Mutating a minibinder against an ArnR1-like winged helix-turn-helix protein

The target was an ArnR1-like winged helix-turn-helix domain-containing protein.

Target sequence: MPRRTSIDLYAETLQVLRAKGGAERITKLSYGVGVPVDRLKTLLQRLAKAGLIRVEEKEEGTLYILTPRGVEFLKAYWKMKSFLSTLEEQ

Starting binder: SLSPRQIAAARRILAQFETEKSPAVKPAQLLYLTVLLNGDDEDVFDDAFDELAAGVDDEEEQERRFRRVARRLERRLAA

The two are predicted to dock like this:
């Protein structure tokens, strides 16, 4: 069974963006997240539709940018994960 | 499977859900609970994400979707 759930994957995509200074291109994101480009494109489109990232078309290629709402989502995810995993052991 | 304390925490989060004002915090909570309570099915998760993300430009529509998902999770916990 995969060790990473679907929300972990979405959150990790945002976290990789955050670690890269808030913006990155698809091939480096694919490598950092461990998801093939075709599948990551669909995920990124969902994140963009939700306002958690934005997409800029530049001369040198597409740039994916973490938004303040995306940072807030990521922080909320970490709080939920930390809180609930602590209760698992008790 | 969930511990009794995790179940109680999930119920408290959902009971207090309306006091949270952030449009980014609510979907993070709801999506996390969706995976925790229903297990991780990629298609189910993506559908839930799309449901919660729709209407990002329409605050009332977003809140209706948040409440609908929250009530679905509450029914899951009651079963």
């Amino acid at each position: 069974m995969p060790r990473r759930t679907s929300i972990d994957l979405y959150a990790e995509t945002l976290q990789v963006l955050r670690a890269k200074g808030g913006a990155e291109r698809i091939t480096k994101l694919s490598y950092g997240v461990g998801v093939p480009v075709d599948r990551l494109k669909t995920l990124l489109q969902r994140l963009a539709k939700a306002g958690l990232i934005r997409v800029e078309e530049k001369e040198e290629g597409t740039l994916y940018i973490l938004t303040p709402r995306g940072v807030e989502f990521l922080k909320a995810y970490w709080k939920m994960k930390s809180f609930l995993s602590t209760l698992e052991e008790q | 499977s969930l511990s009794p304390r995790q179940i109680a925490a999930a119920r408290r989060i959902l009971a207090q859900f309306e006091t949270e004002k952030s449009p980014a915090v609510k979907p993070a909570q709801l999506l996390y609970l969706t995976v925790l309570l229903n297990g991780d099915d990629e298609d189910v998760f993506d559908d839930a994400f799309d449901e919660l993300a729709a209407g990002v430009d329409d605050e009332e529509e977003q809140e209706r979707r948040f409440r609908r998902v929250a009530r679905r999770l509450e029914r899951r916990l009651a079963a």

All structures and outcomes here came from prediction rather than measurement, and real binding may differ.

Trial 1 made the binder mutations R5E and E42A, which kept predicted affinity about level with the starting design. In helix 1, R5 had packed against target L87 and hydrogen-bonded to Q90, and glutamate kept only the L87 contact. In helix 3, alanine gave up the salt bridge to target R39. Neither polar link seemed essential, and the starting sequence remained the working design.

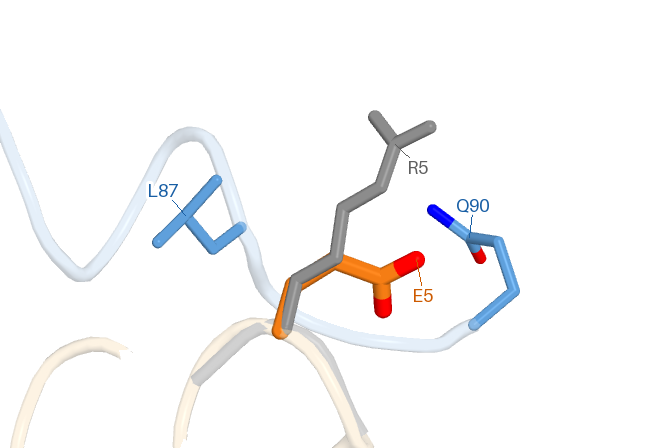
R5E beside target L87 and Q90, with the old side chain gray, the new one orange and target residues blue. Dashes in these pictures mark polar contacts in a single prediction; the description keeps to bonds found in a majority of the models.

In trial 2, the A9V and F45Y variant was greatly impaired in predicted binding. Valine in helix 1 met target L87 in place of F83, and binder Q6 lost its hydrogen bond to the target backbone. Tyrosine in helix 3 lay against target S6, I7 and Y10 as phenylalanine had. Either valine's bulk or the added hydroxyl could have been responsible.

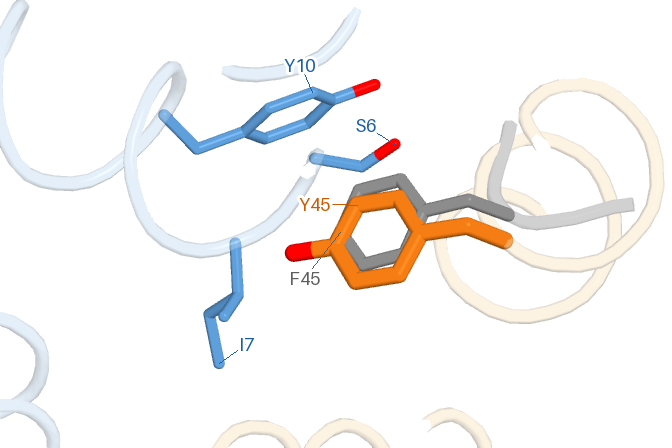
F45Y with target S6, I7 and Y10.

Given A28F and D46W in trial 3, the model expected greatly diminished binding. Phenylalanine in helix 2 touched target F73 and A76, as alanine had. Tryptophan in helix 3 kept a hydrogen bond to target Y10 and added packing, but could not reproduce aspartate's salt bridge to R46. The binder shifted on the target, suggesting that the large rings did not fit the original arrangement.

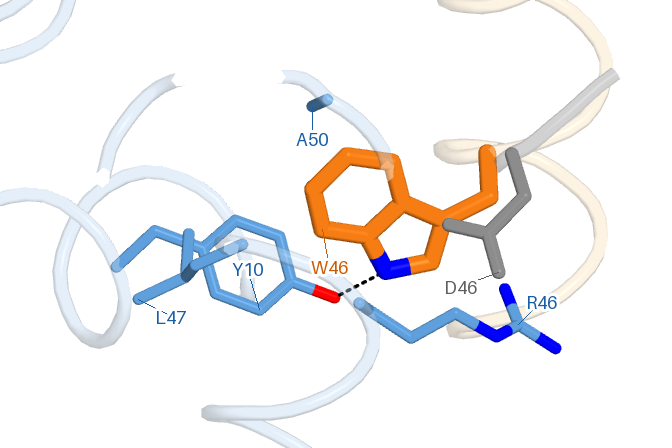
D46W with target Y10, R46, L47 and A50, the old binder overlaid on the new pose.

Per the model, R5A and Y32F in trial 4 probably boosted affinity. Alanine lost the bond to target Q90 and rested against L87 and E88. Phenylalanine in helix 2 kept tyrosine's neighbors, target I7, Y77, M80, K81 and L84, a largely hydrophobic patch that may suit a ring without a hydroxyl. Binder R12 also reached target F83, while binder Q6 drew away. Neither mutation could be credited alone, and both entered the working design.

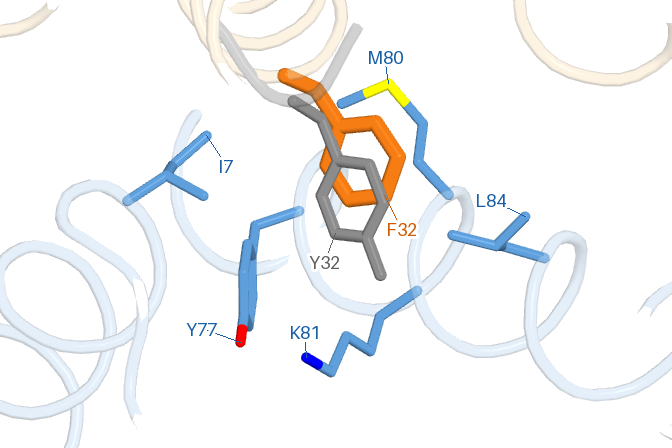
Y32F among target I7, Y77, M80, K81 and L84.

With this working design as the baseline, I13V and E42D in trial 5 sharply lowered predicted affinity. The shorter aspartate traded the salt bridge with target R39 for a hydrogen bond to S6. Valine in helix 1 still touched target M80, but binder R12 left target F83. Since the salt bridge had seemed dispensable in trial 1, looser helix 1 packing was a plausible cause.

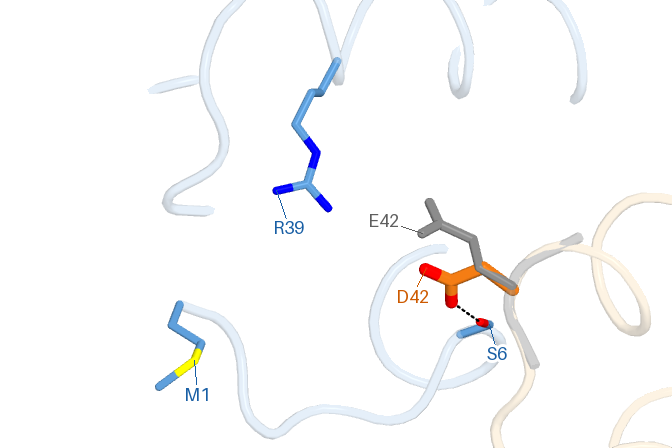
E42D near target M1, S6 and R39.

In trial 6, predicted binding was much weaker for the A5Y and L36F variant. Tyrosine kept target L87 but lost E88. In helix 2, phenylalanine packed against target L84, which leucine had only grazed. Binder R12 again lost target F83, so the added bulk may have disturbed the seating of helix 1.

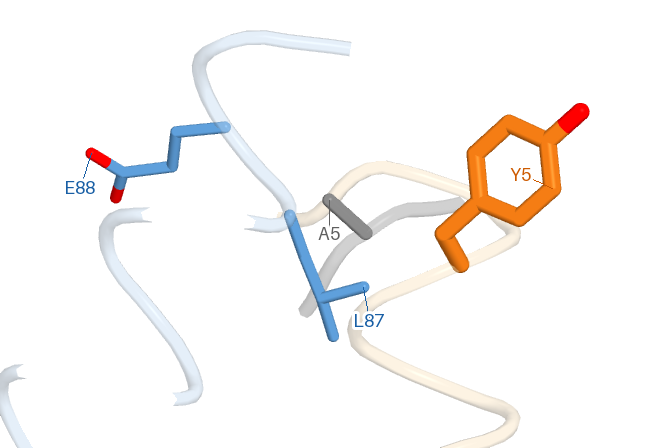
A5Y beside target L87 and E88.

Given V25G and A28L in trial 7, the model expected a large loss of binding. Glycine removed valine's packing on target A76, and its flexibility tends to weaken helices. Leucine reached target E72 as well as F73, but binder A24 lost target R69 and binder Q29 lost target M80. Helix 2 appeared to have settled differently.

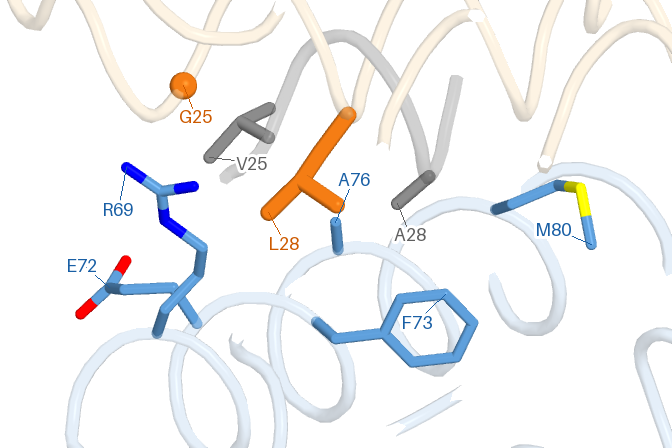
V25G and A28L facing target R69, E72, F73, A76 and M80.

Trial 8 introduced R12A and I13L, which the model suggested would greatly lower affinity. Alanine lacked the long side chain that had lain against target F83. Leucine reached F83 while keeping M80, but binder A5 lost target L87 and E88. Covering F83 from the neighboring position apparently did not compensate for the other changes along helix 1.

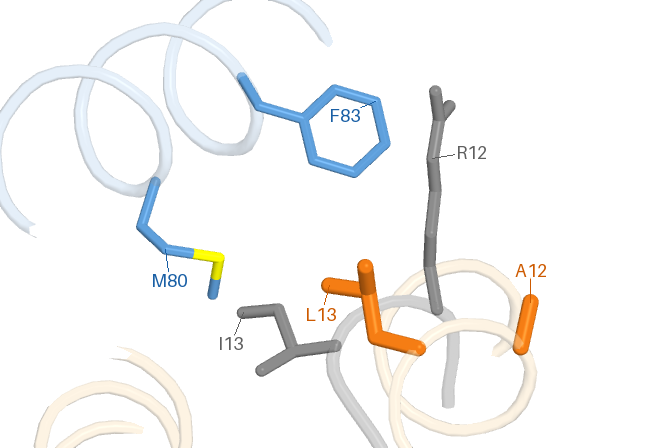
R12A and I13L beside target M80 and F83.

Against the working design, A5I and A28M in trial 9 lowered predicted affinity. Isoleucine made no lasting contact where alanine had met target L87 and E88. Methionine extended beyond target F73 to I7, A76, Y77 and M80, but binder A24 and V25 lost target R69 and A76, respectively. Every enlargement of residue 28 had accompanied a setback, suggesting limited room, although none was tested alone.

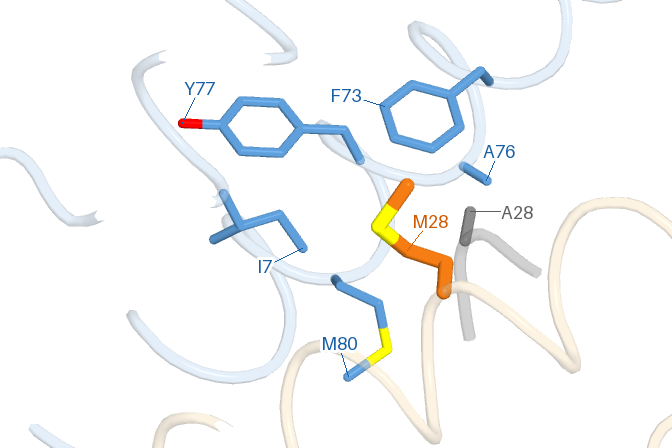
A28M among target I7, F73, A76, Y77 and M80.

In trial 10, the A24E and V56M variant was predicted to bind far less well. Glutamate in helix 2 retained alanine's contacts and added a salt bridge to target R69, while methionine, in a loop, packed against R69, which valine had only brushed. The acid also sat beside target E72, where repulsion may have outweighed the new attraction.

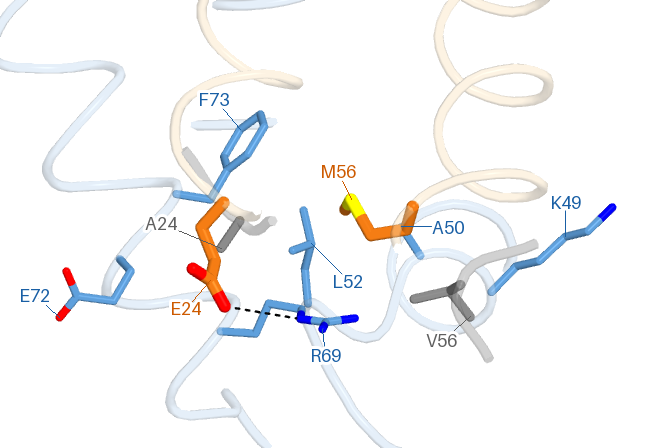
A24E and V56M near target K49, A50, R69, E72 and F73.

Given F45W and D50W in trial 11, the model expected far poorer binding. It could not place the binder reliably, so the new contacts were unknown. F45 had fitted against target S6, I7 and Y10, and D50 had formed a salt bridge with target R46. The tryptophans removed that charge and may have crowded helix 3.

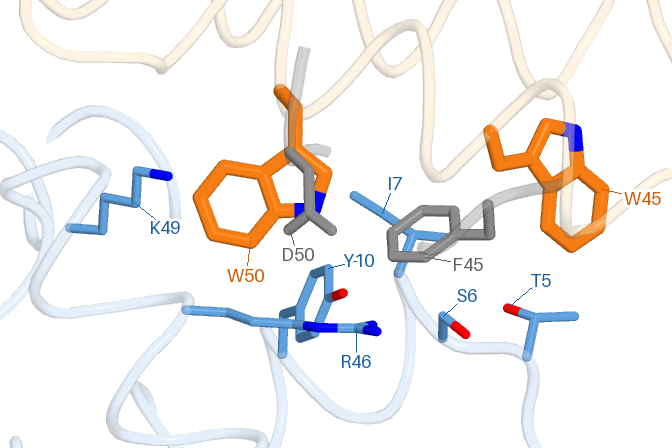
F45W and D50W with target S6, I7, Y10 and R46.

Per the model, F45Y and A53E in trial 12 probably reduced affinity severely. Tyrosine kept the ring contacts and added a hydrogen bond to the backbone of target I7. Glutamate in helix 3 met target K49 instead of A50. Meanwhile, binder D46 lost its bond to target Y10 and binder F49 lost target L47, so the new bond may have come at the expense of the surrounding fit.

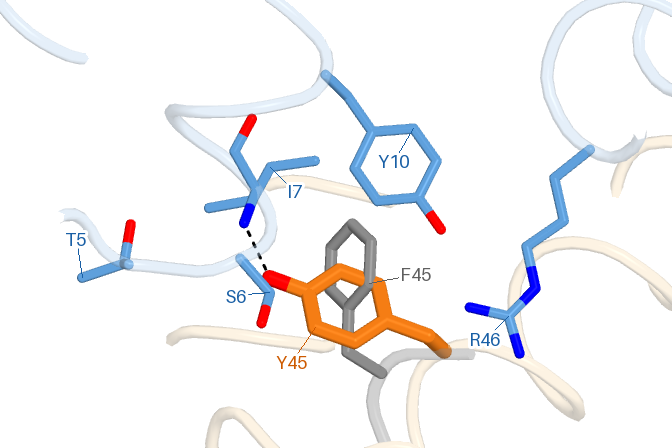
F45Y near target S6, I7, Y10 and R46.

Compared with the working design, Q6D and E42K in trial 13 lowered predicted affinity. Like glutamine, aspartate in helix 1 scarcely reached the target, although binder A5 lost its packing. Lysine replaced the salt bridge to target R39 with a positive charge near target R46. That repulsion could explain why this pair fared poorly when the pair containing neutral E42A had not.

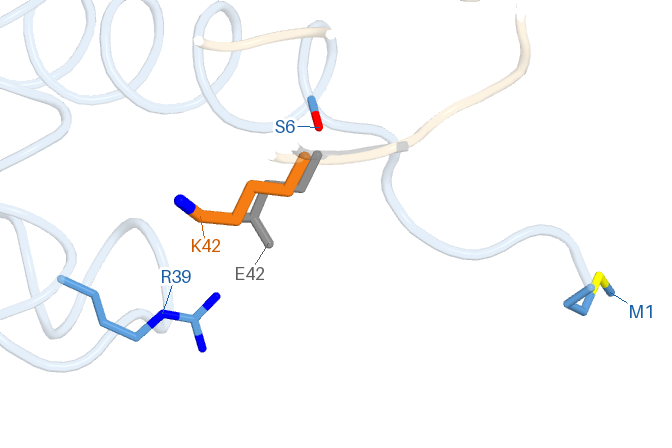
E42K near target M1, S6 and R39.

In trial 14, the I7T and A24G variant showed improved predicted binding. Binder residue 7, in helix 1, had no stable target contact before or after, so contacts could not explain any part it played. Glycine only skimmed target R69 and E72, where alanine had packed, but binder P23 now met target R69 and binder P27 met target F73. Removing the methyl group may have let these neighbors settle closer. Both mutations joined the working design.

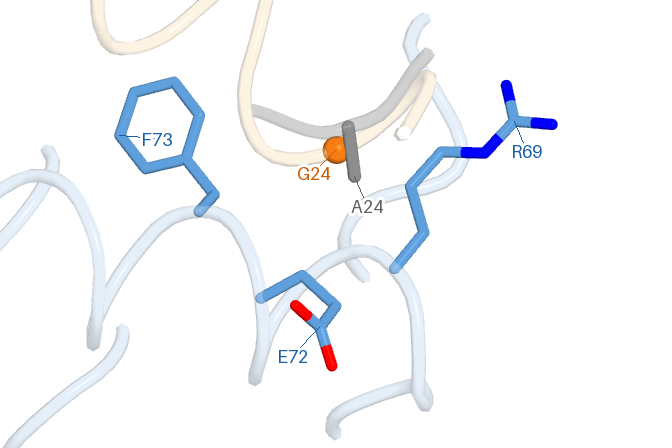
A24G beside target R69, E72 and F73.

Given V25P and V56Y in trial 15, the model expected much weaker binding. Proline gave up valine's packing on target E72 and only grazed A76. Tyrosine spread from target A50 to G51 and R69, while binder P23 lost target R69. As with glycine earlier, the loss of valine's packing at position 25 may have mattered, though crowding by tyrosine was also possible.

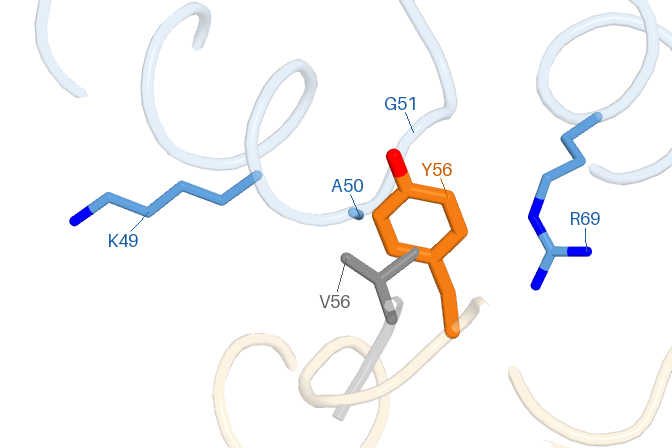
V56Y with target K49, A50, G51 and R69.

According to the model, D40S and F45W in trial 16 probably lowered affinity a great deal. D40, in the loop before helix 3, had packed on target T5 and hydrogen-bonded to both the backbone and side chain of S6. Serine lost those bonds and hardly reached T5. Tryptophan kept phenylalanine's partners, making the lost polar anchor a likely cause, although every replacement of F45 had also accompanied a large drop.

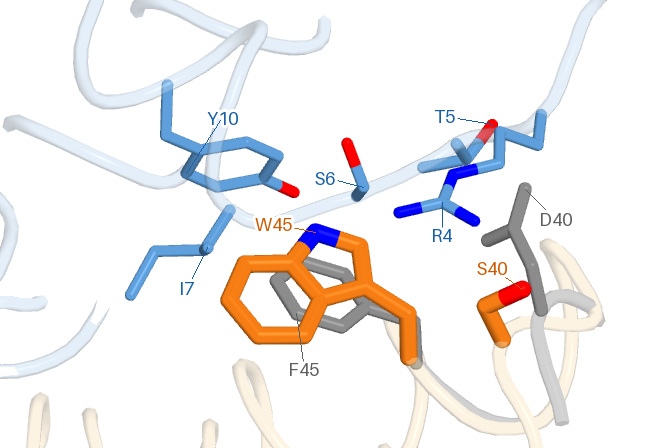
D40S and F45W near target T5, S6, I7 and Y10.

With the working design as the baseline, R12E and P23E in trial 17 sharply lowered predicted affinity. E12 still lay against target F83, and E23 replaced proline's packing on target R69 with a salt bridge. However, binder V25 lost target E72 and binder F32 lost target Y77. Proline's rigidity in the loop may have helped position helix 2.

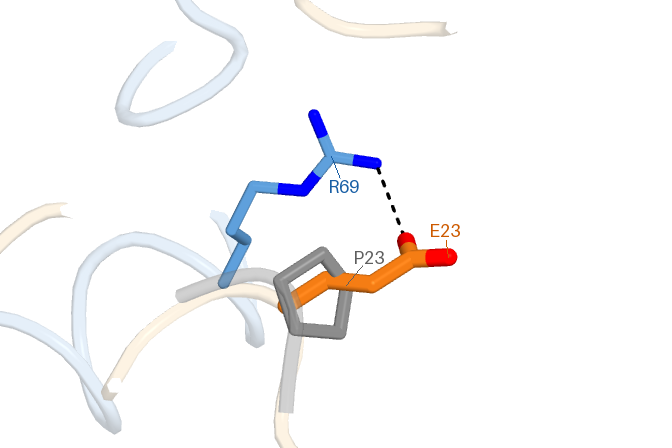
P23E beside target R69.

The best design overall was that of trial 14, which carried R5A, I7T, A24G and Y32F and was predicted to bind far better than the start.

Final binder: SLSPAQTAAARRILAQFETEKSPGVKPAQLLFLTVLLNGDDEDVFDDAFDELAAGVDDEEEQERRFRRVARRLERRLAA

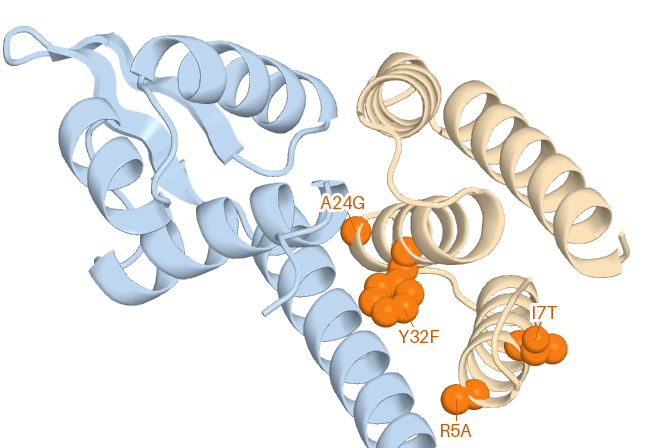
The final complex, with the target pale blue, the binder pale orange and side chains differing from the start as orange spheres.

Because mutations came in pairs, preferences at single positions remained inferences. The predictions favored a hydrophobic center, with binder F32 against target I7, Y77, M80, K81 and L84, binder F45 against target S6, I7 and Y10, and binder F49 against target Y10, L47 and L52. Binder I13 and V25 supplied aliphatic packing on target M80 and A76, and the long side chain of binder R12 covered target F83. The favored polar anchors were aspartates: binder D40 at target S6, and binder D46 and D50 at target R46.

Elsewhere, the predictions favored small binder residues at 5, 9, 24, 28 and 53, with proline at 23. They argued against bulk at those sites or at 56, tyrosine or tryptophan at 45, and a positive charge at 42. Extra contacts, even salt bridges to target R69, were no guarantee of better predicted binding.